Q: The target is enterobactin synthase component D from Enterobacteriaceae: MFIVTDTFRDLPFIQHAEFGYLRADPALKFCRVRFARTQLQDALFNQYAVPFPSSLAGAVVKRKAEYLAGRICAHYLLRQAGCLEPVLSAADRAPVWPAGWRGSVSHSEDIAIAVVAAEADGRYPGVDIEHLQPGVMLESADMFVSKTEQALLSCCGLDMEWALLLAFSAKESLFKALYPRVQQMFDFDAAAIVAVDPAKQRFTLRLNKTLSDAFAAGSPFSGEYHFSEGTVLTYLC

The starting minibinder is: MTAKELLEEFIDRIENHGPDSDKLRIAVKFLRRALFKIDSGNDEWIEFVKKVLEKFEDALIENGFTEEEIKKIIEELEEEE

A model of the two together, with the target as the first chain:
């Protein structure tokens, strides 16, 4: 999925960071960090030049650390591209990217990732990382996949719990990719997973309903996935 | 307070002020879908919230909620629909 071109650390908060681009689309840059939640101090926001959003006032350390790590990833990519403007936060907590730029941010446990592309490239990236929690996807499957989807996932060549996590994460990535253009949250049943290709580590979602004039029912969205160290990472654009 | 505002407040308690729980992070993602159901006029949102709270009840209790608190939240949401 990713080609790593550089690594760094900025102890104690940033334990390890990877920078690079997507193999299938080198115009899409990524940054992934492992961060130490317990090393978070509010002063780090100033140190990393990340504006402190009012919505984090009074939030627990873990929530502040996740926010900061995601913004560090995004800002690193923007600075590499010559943009010094920060990613802000809307009232609905959606990232507000600087003019000329688009991207997606995700975090799970002590990992944060960002993907960034120039707006002129016409891309709307969505990225999501999820840790597998034993039993959770199996017990909650009916909340995010139909019986038809479950049948497909059970026969796609992946362990069922991992296949369900893939479907969950793929739908999260779709939401992030489409949200800037539809400007509203939409339900898990707005799309269905219709294909999984384990040999190529790809998936396809298809809309069940029209979300806007630009996103008609039946529209397909293809993406990539990667399993690593108890996680799934999904990406689509 | 509207049902949407009460649900947002509950989500905020879990996400921004509660203990670290990976299971509850997933529950929050489902609860945010209930906000969409409210906004779109889908009257099934309350049954969806009850289903989420049922499936994640053990995780809520492990993270400092009581059965009484969970029931009270549901009652408040139902009264504000």
């Amino acid at each position: 999925m990713f080609i790593v071109t550089d690594t760094f650390r900025d102890l104690p908060f940033i334990q390890h960071a990877e920078f690079g681009y997507l193999r299938a689309d080198p115009a899409l840059k990524f940054c992934r960090v492992r961060f130490a939640r317990t090393q978070l101090q509010d002063a780090l926001f100033n140190q990393y030049a990340v504006p402190f959003p009012s919505s984090l006032a009074g939030a627990v350390v873990k929530r502040k650390a996740e926010y900061l790590a995601g913004r560090i990833c995004a800002h690193y990519l923007l600075r590499q591209a010559g943009c010094l403007e920060p990613v802000l936060s809307a009232a609905d907590r959606a990232p507000v990217w600087p003019a000329g730029w688009r991207g997606s941010v995700s975090h799970s446990e002590d990992i944060a990732i960002a993907v960034v592309a120039a707006e002129a490239d016409g891309r709307y990236p969505g990225v999501d990382i999820e840790h597998l929690q034993p039993g959770v996807m199996l017990e909650s499957a009916d909340m995010f996949v139909s019986k038809t989807e479950q049948a497909l996932l059970s026969c796609c060549g992946l362990d069922m719990e991992w296949a369900l996590l893939l479907a969950f994460s793929a739908k999260e990535s779709l939401f992030k990719a489409l949200y800037p253009r539809v400007q509203q949250m939409f339900d898990f049943d707005a799309a269905a997973i219709v294909a999984v290709d384990p040999a190529k580590q790809r998936f396809t979602l298809r809309l069940n309903k029209t979300l806007s004039d630009a996103f008609a029912a039946g529209s397909p969205f293809s993406g990539e996935y990667h399993f690593s160290e108890g996680t799934v990472l999904t990406y689509l654009c | 307070m509207t049902a949407k505002e009460l649900l947002e407040e509950f989500i905020d308690r879990i996400e921004n002020h509660g203990p670290d729980s990976d299971k509850l992070r997933i529950a929050v993602k489902f609860l945010r879908r209930a906000l969409f159901k409210i906004d779109s006029g889908n009257d099934e949102w309350i049954e969806f919230v009850k289903k989420v709270l049922e499936k994640f009840e053990d995780a809520l209790i492990e993270n400092g909620f009581t059965e009484e608190e969970i029931k009270k939240i549901i009652e408040e949401l139902e009264e504000e629909e």

Where do they meet?

A: The binder's second helix lies across a hydrophobic target patch including Met137, Phe168 and Phe188, beside acidic Asp128, Glu130 and Glu172. Its first helix meets target Arg63 and Arg93, and its third covers target Met143. All structures and binding effects here are computed, not measured.

Q: Binder Arg32 sits near target Arg93, while Lys37 and Lys51 pair with target Asp187 and Asp142. Is R32W+K37Q+K51H neutral for binding?

A: No, it's predicted to be detrimental. Trp32 rests against Arg93 and His51 hydrogen-bonds to Asp142, but that probably doesn't repay the lost lysine salt bridges.

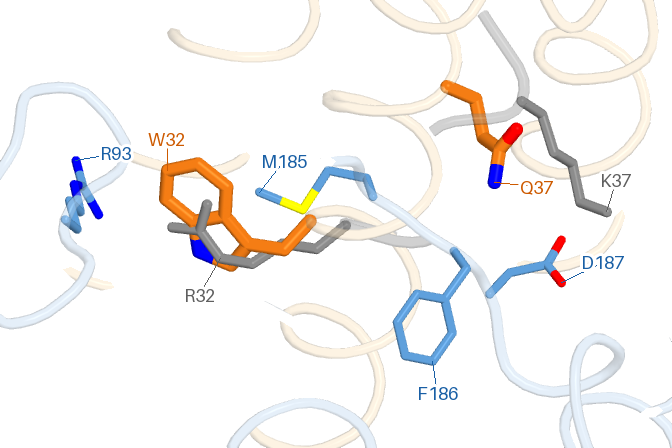
R32W and K37Q, old side chains gray and new orange, with target Arg93 and Asp187 in blue. Throughout, dashed lines are the polar contacts of just the one model drawn; the text goes by what most predictions agree on, which may be fewer bonds.

Q: Binder Gly18 grazes target Val60, Phe30 fills the hydrophobic patch, and Arg33 pairs with target Glu172. Does G18L+F30R+R33K attach better?

A: No, it's predicted to attach far less well. No reliable pose emerges, though burying a charge at position 30 is a plausible cause.

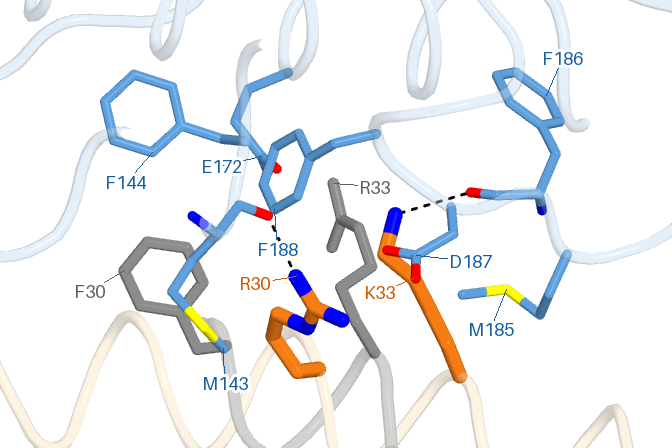
R33K and F30R with target Phe144, Glu172 and Phe188.

Q: Binder Asp22 touches target Glu109 and Gln133, Ile26 touches target Val136 and Met137, and Arg32 faces target Arg93. Would D22E+I26L+R32T loosen the hold?

A: No, the modelled hold is about unchanged. Glu22 hydrogen-bonds to target Ser108, Leu26 shifts to target Phe168, and Thr32 makes no lasting contact, apparently an even trade.

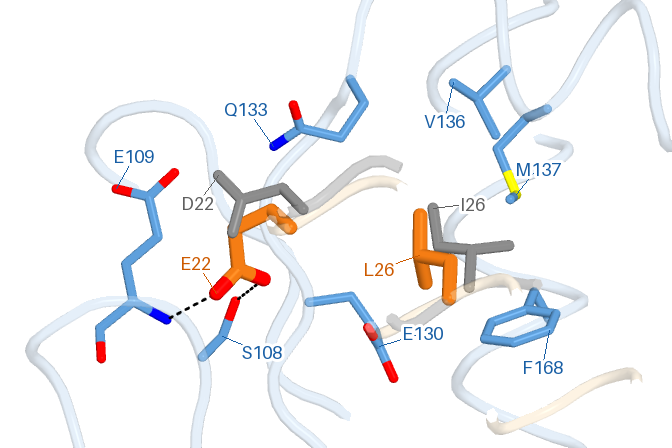
D22E and I26L with target Ser108, Glu109 and Phe168.

Q: In the binder's first helix, Asp12 pairs with target Arg93 and His17 hydrogen-bonds to target Gly58's backbone. Does D12W+H17S impair binding?

A: No, predicted binding stays about level. Both interactions disappear and Trp12 only brushes Gly58, suggesting they contribute little.

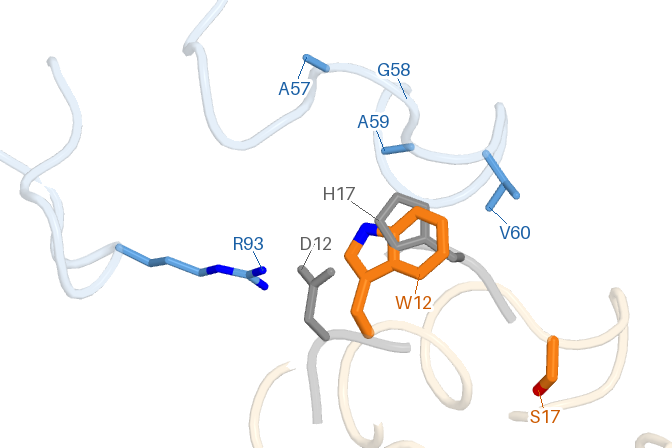
D12W and H17S with target Gly58 and Arg93.

Q: Binder Arg25 pairs with target Glu66, Lys29 with target Asp128 and Glu130, and Lys55 with target Asp142. Could R25E+K29V+K55W boost binding?

A: No, it's expected to reduce it. Glu25 pairs with target Lys62, and Val29 and Trp55 find hydrophobic contacts. Leaving the acidic cluster without Lys29 may be the cost.

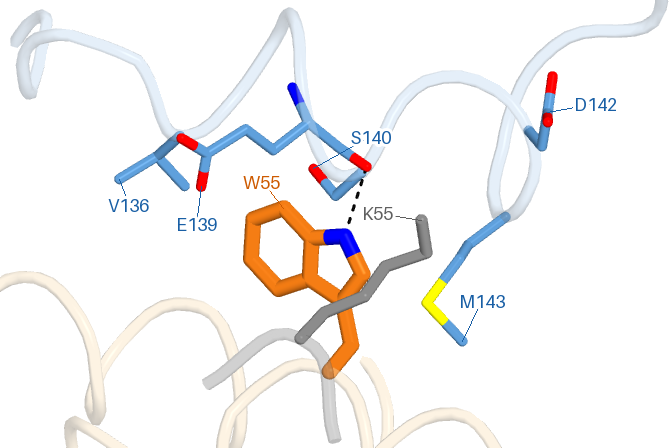
K55W with target Val136, Glu139 and Asp142.

Q: Binder Asn16 hydrogen-bonds to target Val60 and Arg63, while Lys29 and Arg33 engage the acidic cluster. Is N16D+K29Y+R33F at least as good as the incumbent, still the starting design?

A: No, it's predicted to fall far short. Asp16 pairs with target Arg63 and Arg93, and both rings make contacts, but they probably cannot replace positive charges beside the target's acids.

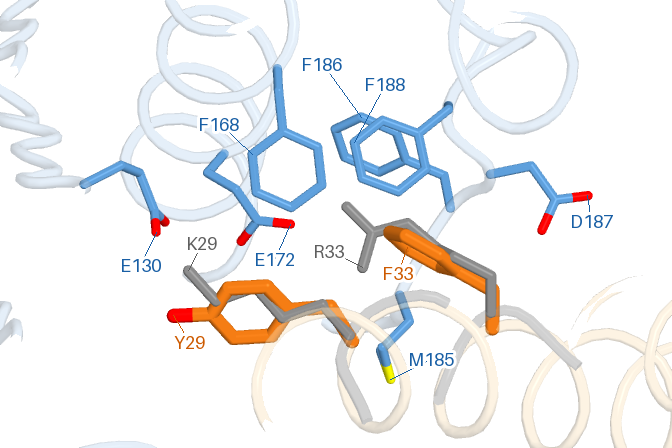
R33F and K29Y with target Glu130, Phe168 and Glu172.

Q: Binder Asp12 and Arg25 pair with target Arg93 and Glu66, and Phe30 sits in the patch. Is D12E+R25Q+F30W neutral?

A: No, it's computed to be strongly detrimental. Glu12 keeps its salt bridge, Gln25 loses its own, and Trp30 retains its neighbours while adding target Met137. Tryptophan may be too bulky, but the contacts don't explain so large a drop.

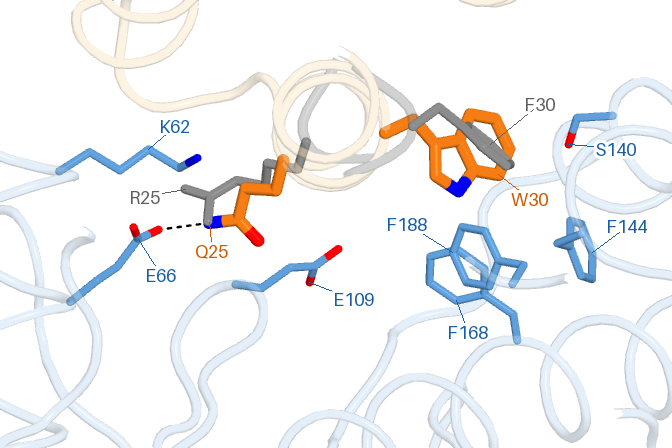
F30W and R25Q with target Glu66, Phe144 and Phe188.

Q: Binder Glu15 pairs with target Arg93, and Phe36 lies on target Met185, Phe186 and Asp187. Does E15M+F36K attach better?

A: No, less well in the prediction. Met15 touches target Arg63, and Lys36 pairs with target Asp92. Losing an acid beside the target's arginines may outweigh that gain.

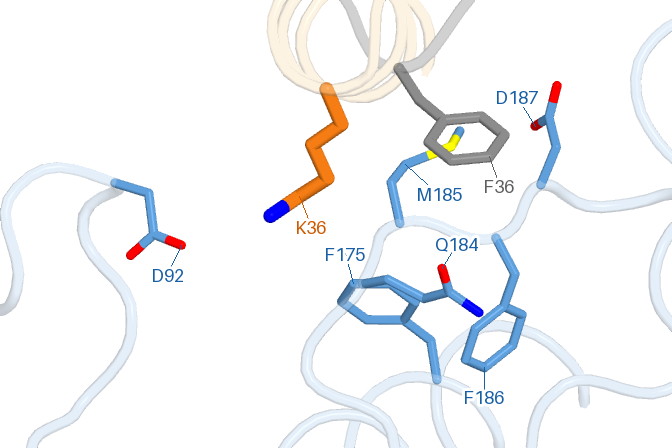
F36K with target Asp92 and Met185.

Q: Binder Glu15, Asp20 and Arg33 pair with target Arg93, Arg37 and Glu172, respectively. Would E15R+D20F+R33P loosen the hold?

A: Yes, the modelled hold loosens. Phe20 leans on target Arg37, but those salt bridges vanish and Arg15 faces like charges. Proline probably also strains the second helix.

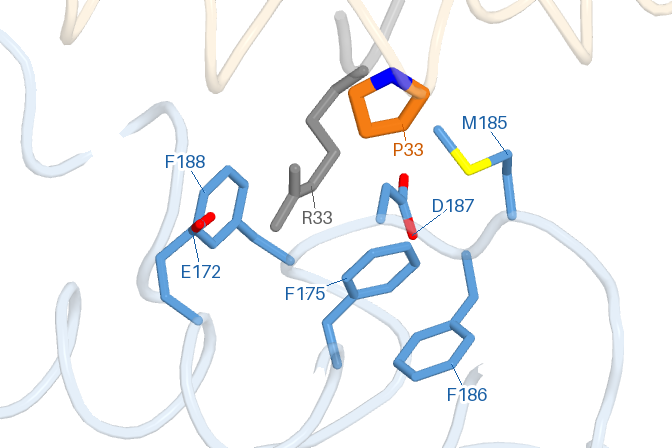
R33P with target Glu172 and Asp187.

Q: Binder Asp22 sits by target Glu109 and Gln133, and Ile26 by target Val136 and Met137. Does D22E+I26F impair binding?

A: No, it improves predicted binding, and this mutant becomes the incumbent. Glu22 reaches target Arg37 and Lys62, while Phe26 adds target Gln133, Leu165 and Phe168. The ring plausibly fills the patch better, though neither substitution appears alone.

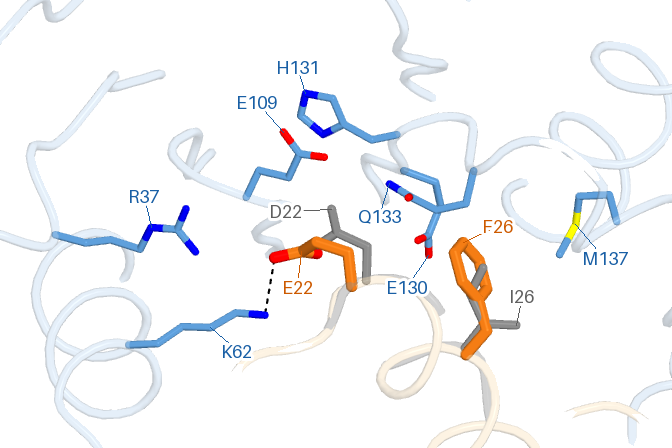
I26F and D22E with target Arg37, Lys62 and Met137.

Q: Binder Glu22 now has those salt bridges, and Arg25 engages target Ser108 and Glu130. Could E22H+R25Q boost binding?

A: No, it's expected to stay level. His22 hydrogen-bonds to target Gln133 and Gln25 makes little contact, so these charges seem dispensable, at least together.

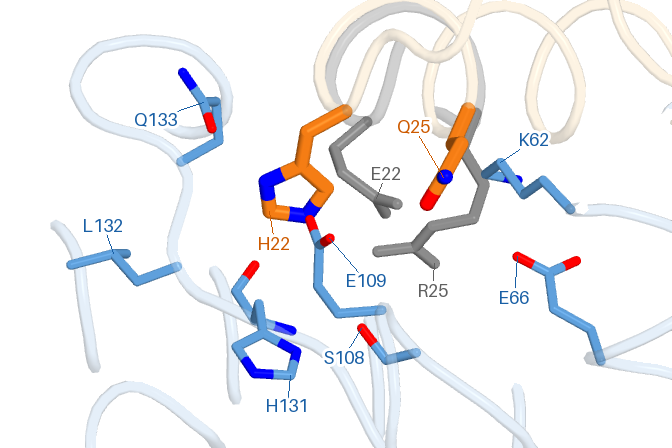
E22H and R25Q with target Lys62, Glu109 and Gln133.

Q: Binder Lys29 and Lys51 pair with target Glu130 and Asp142, and Phe30 occupies the patch. Does K29E+F30N+K51E at least match the incumbent?

A: No, its predicted binding falls far short. Glu29 approaches target Glu172, and Asn30 and Glu51 keep only target Met143. Repulsion and lost hydrophobic packing probably combine.

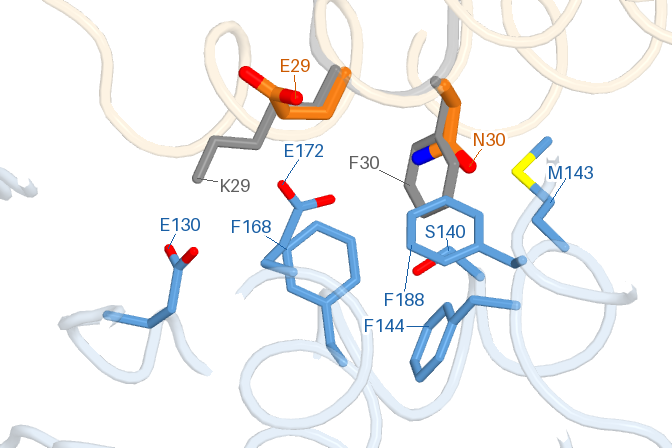
F30N and K29E with target Met143, Phe168 and Glu172.

Q: Binder Phe36 covers the target's Met185 loop, and Lys55 pairs with target Asp142. Is F36M+K55M neutral?

A: Yes, about neutral as modelled. Met36 touches target Phe175 and Met185, and Met55 lies along target Glu139, Ser140 and Met143. Neither the ring nor the charge seems essential.

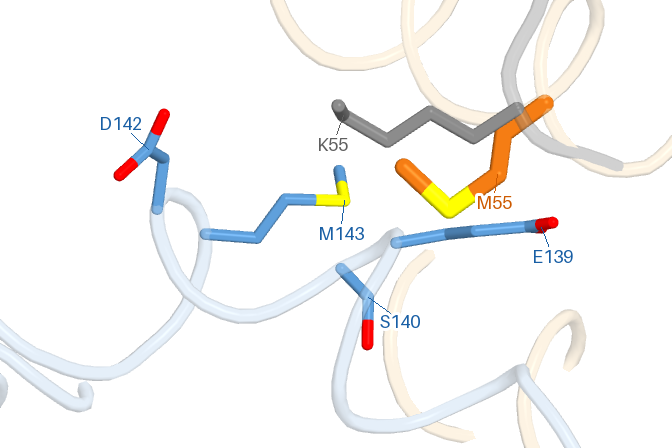
K55M with target Glu139, Asp142 and Met143.

Q: Binder Phe26 reaches across the patch, Arg32 faces target Arg93, and Lys37 pairs with target Asp187. Does F26L+R32E+K37H attach better?

A: No, it's predicted to attach far less well. Leu26 loses target Gln133 and Leu165, Glu32 finds no stable partner, and His37 trades the salt bridge for target Met185. First-helix hydrogen bonds also disappear, so several losses may add up.

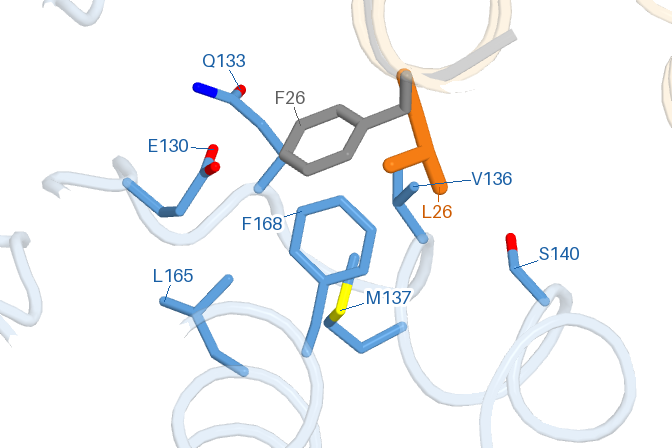
F26L with target Met137, Leu165 and Phe168.

Q: Binder Glu22 pairs with target Arg37 and Lys62, and Phe26 spans the patch to target Phe168. Would E22Q+F26E loosen the hold?

A: Yes, the computed hold loosens greatly. Gln22 lacks the salt bridges, and Glu26 rests only on target Val136, near target Glu130. An acid probably suits neither the greasy surface nor that neighbour.

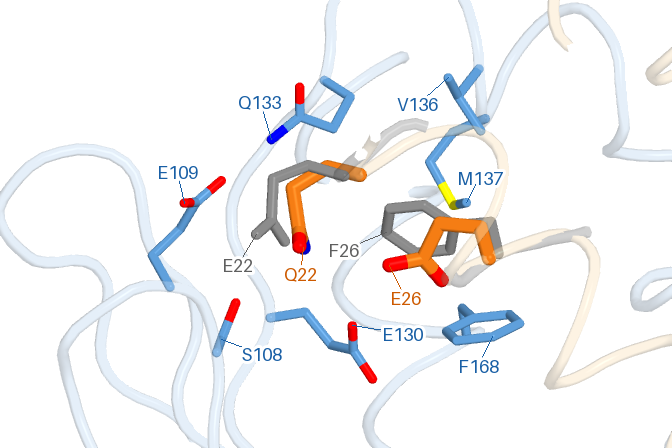
F26E and E22Q with target Glu130, Val136 and Phe168.

Q: Binder Phe36 covers the target's Met185 loop, while Lys51 and Lys55 both pair with target Asp142. Does F36A+K51Q+K55V impair binding?

A: No, predicted binding improves, making this mutant the incumbent. Ala36 keeps Met185, and Gln51 and Val55 touch target Met143 without the salt bridges. Binder Phe26 and Arg33 gain contact with target Glu130 and Met185. Smaller side chains may let the helices settle, but no substitution can be singled out.

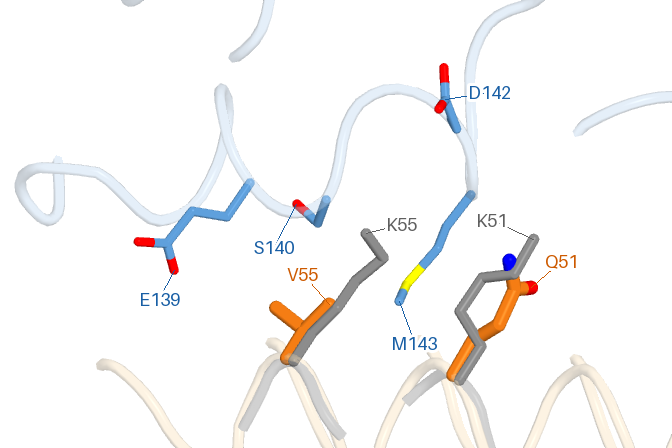
K55V and K51Q with target Glu139, Asp142 and Met143.

Q: Which design is best overall?

A: The best predicted binder carries D22E+I26F+F36A+K51Q+K55V: MTAKELLEEFIDRIENHGPDSEKLRFAVKFLRRALAKIDSGNDEWIEFVKQVLEVFEDALIENGFTEEEIKKIIEELEEEE

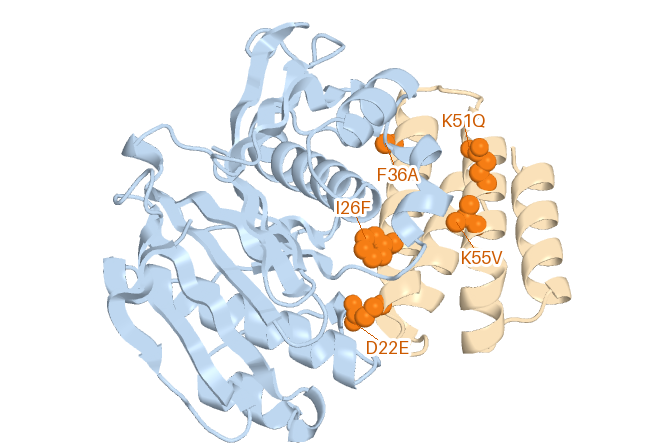
The final complex, target pale blue and binder pale orange, with side chains changed from the start as orange spheres.

Q: What does this target want from a binder?

A: The predictions favor a second helix with Phe26 and Phe30 on the hydrophobic patch, and Lys29 and Arg33 against target Asp128, Glu130 and Glu172. Binder Glu15 and Lys37 also look worth keeping. Binder position 36 can be small, and 51 and 55 uncharged.

They disfavor polar or charged residues at binder positions 26 and 30, possibly tryptophan at 30, and loss of positive charge at 29 or 33. Because every mutant combines substitutions, each of these preferences is an inference.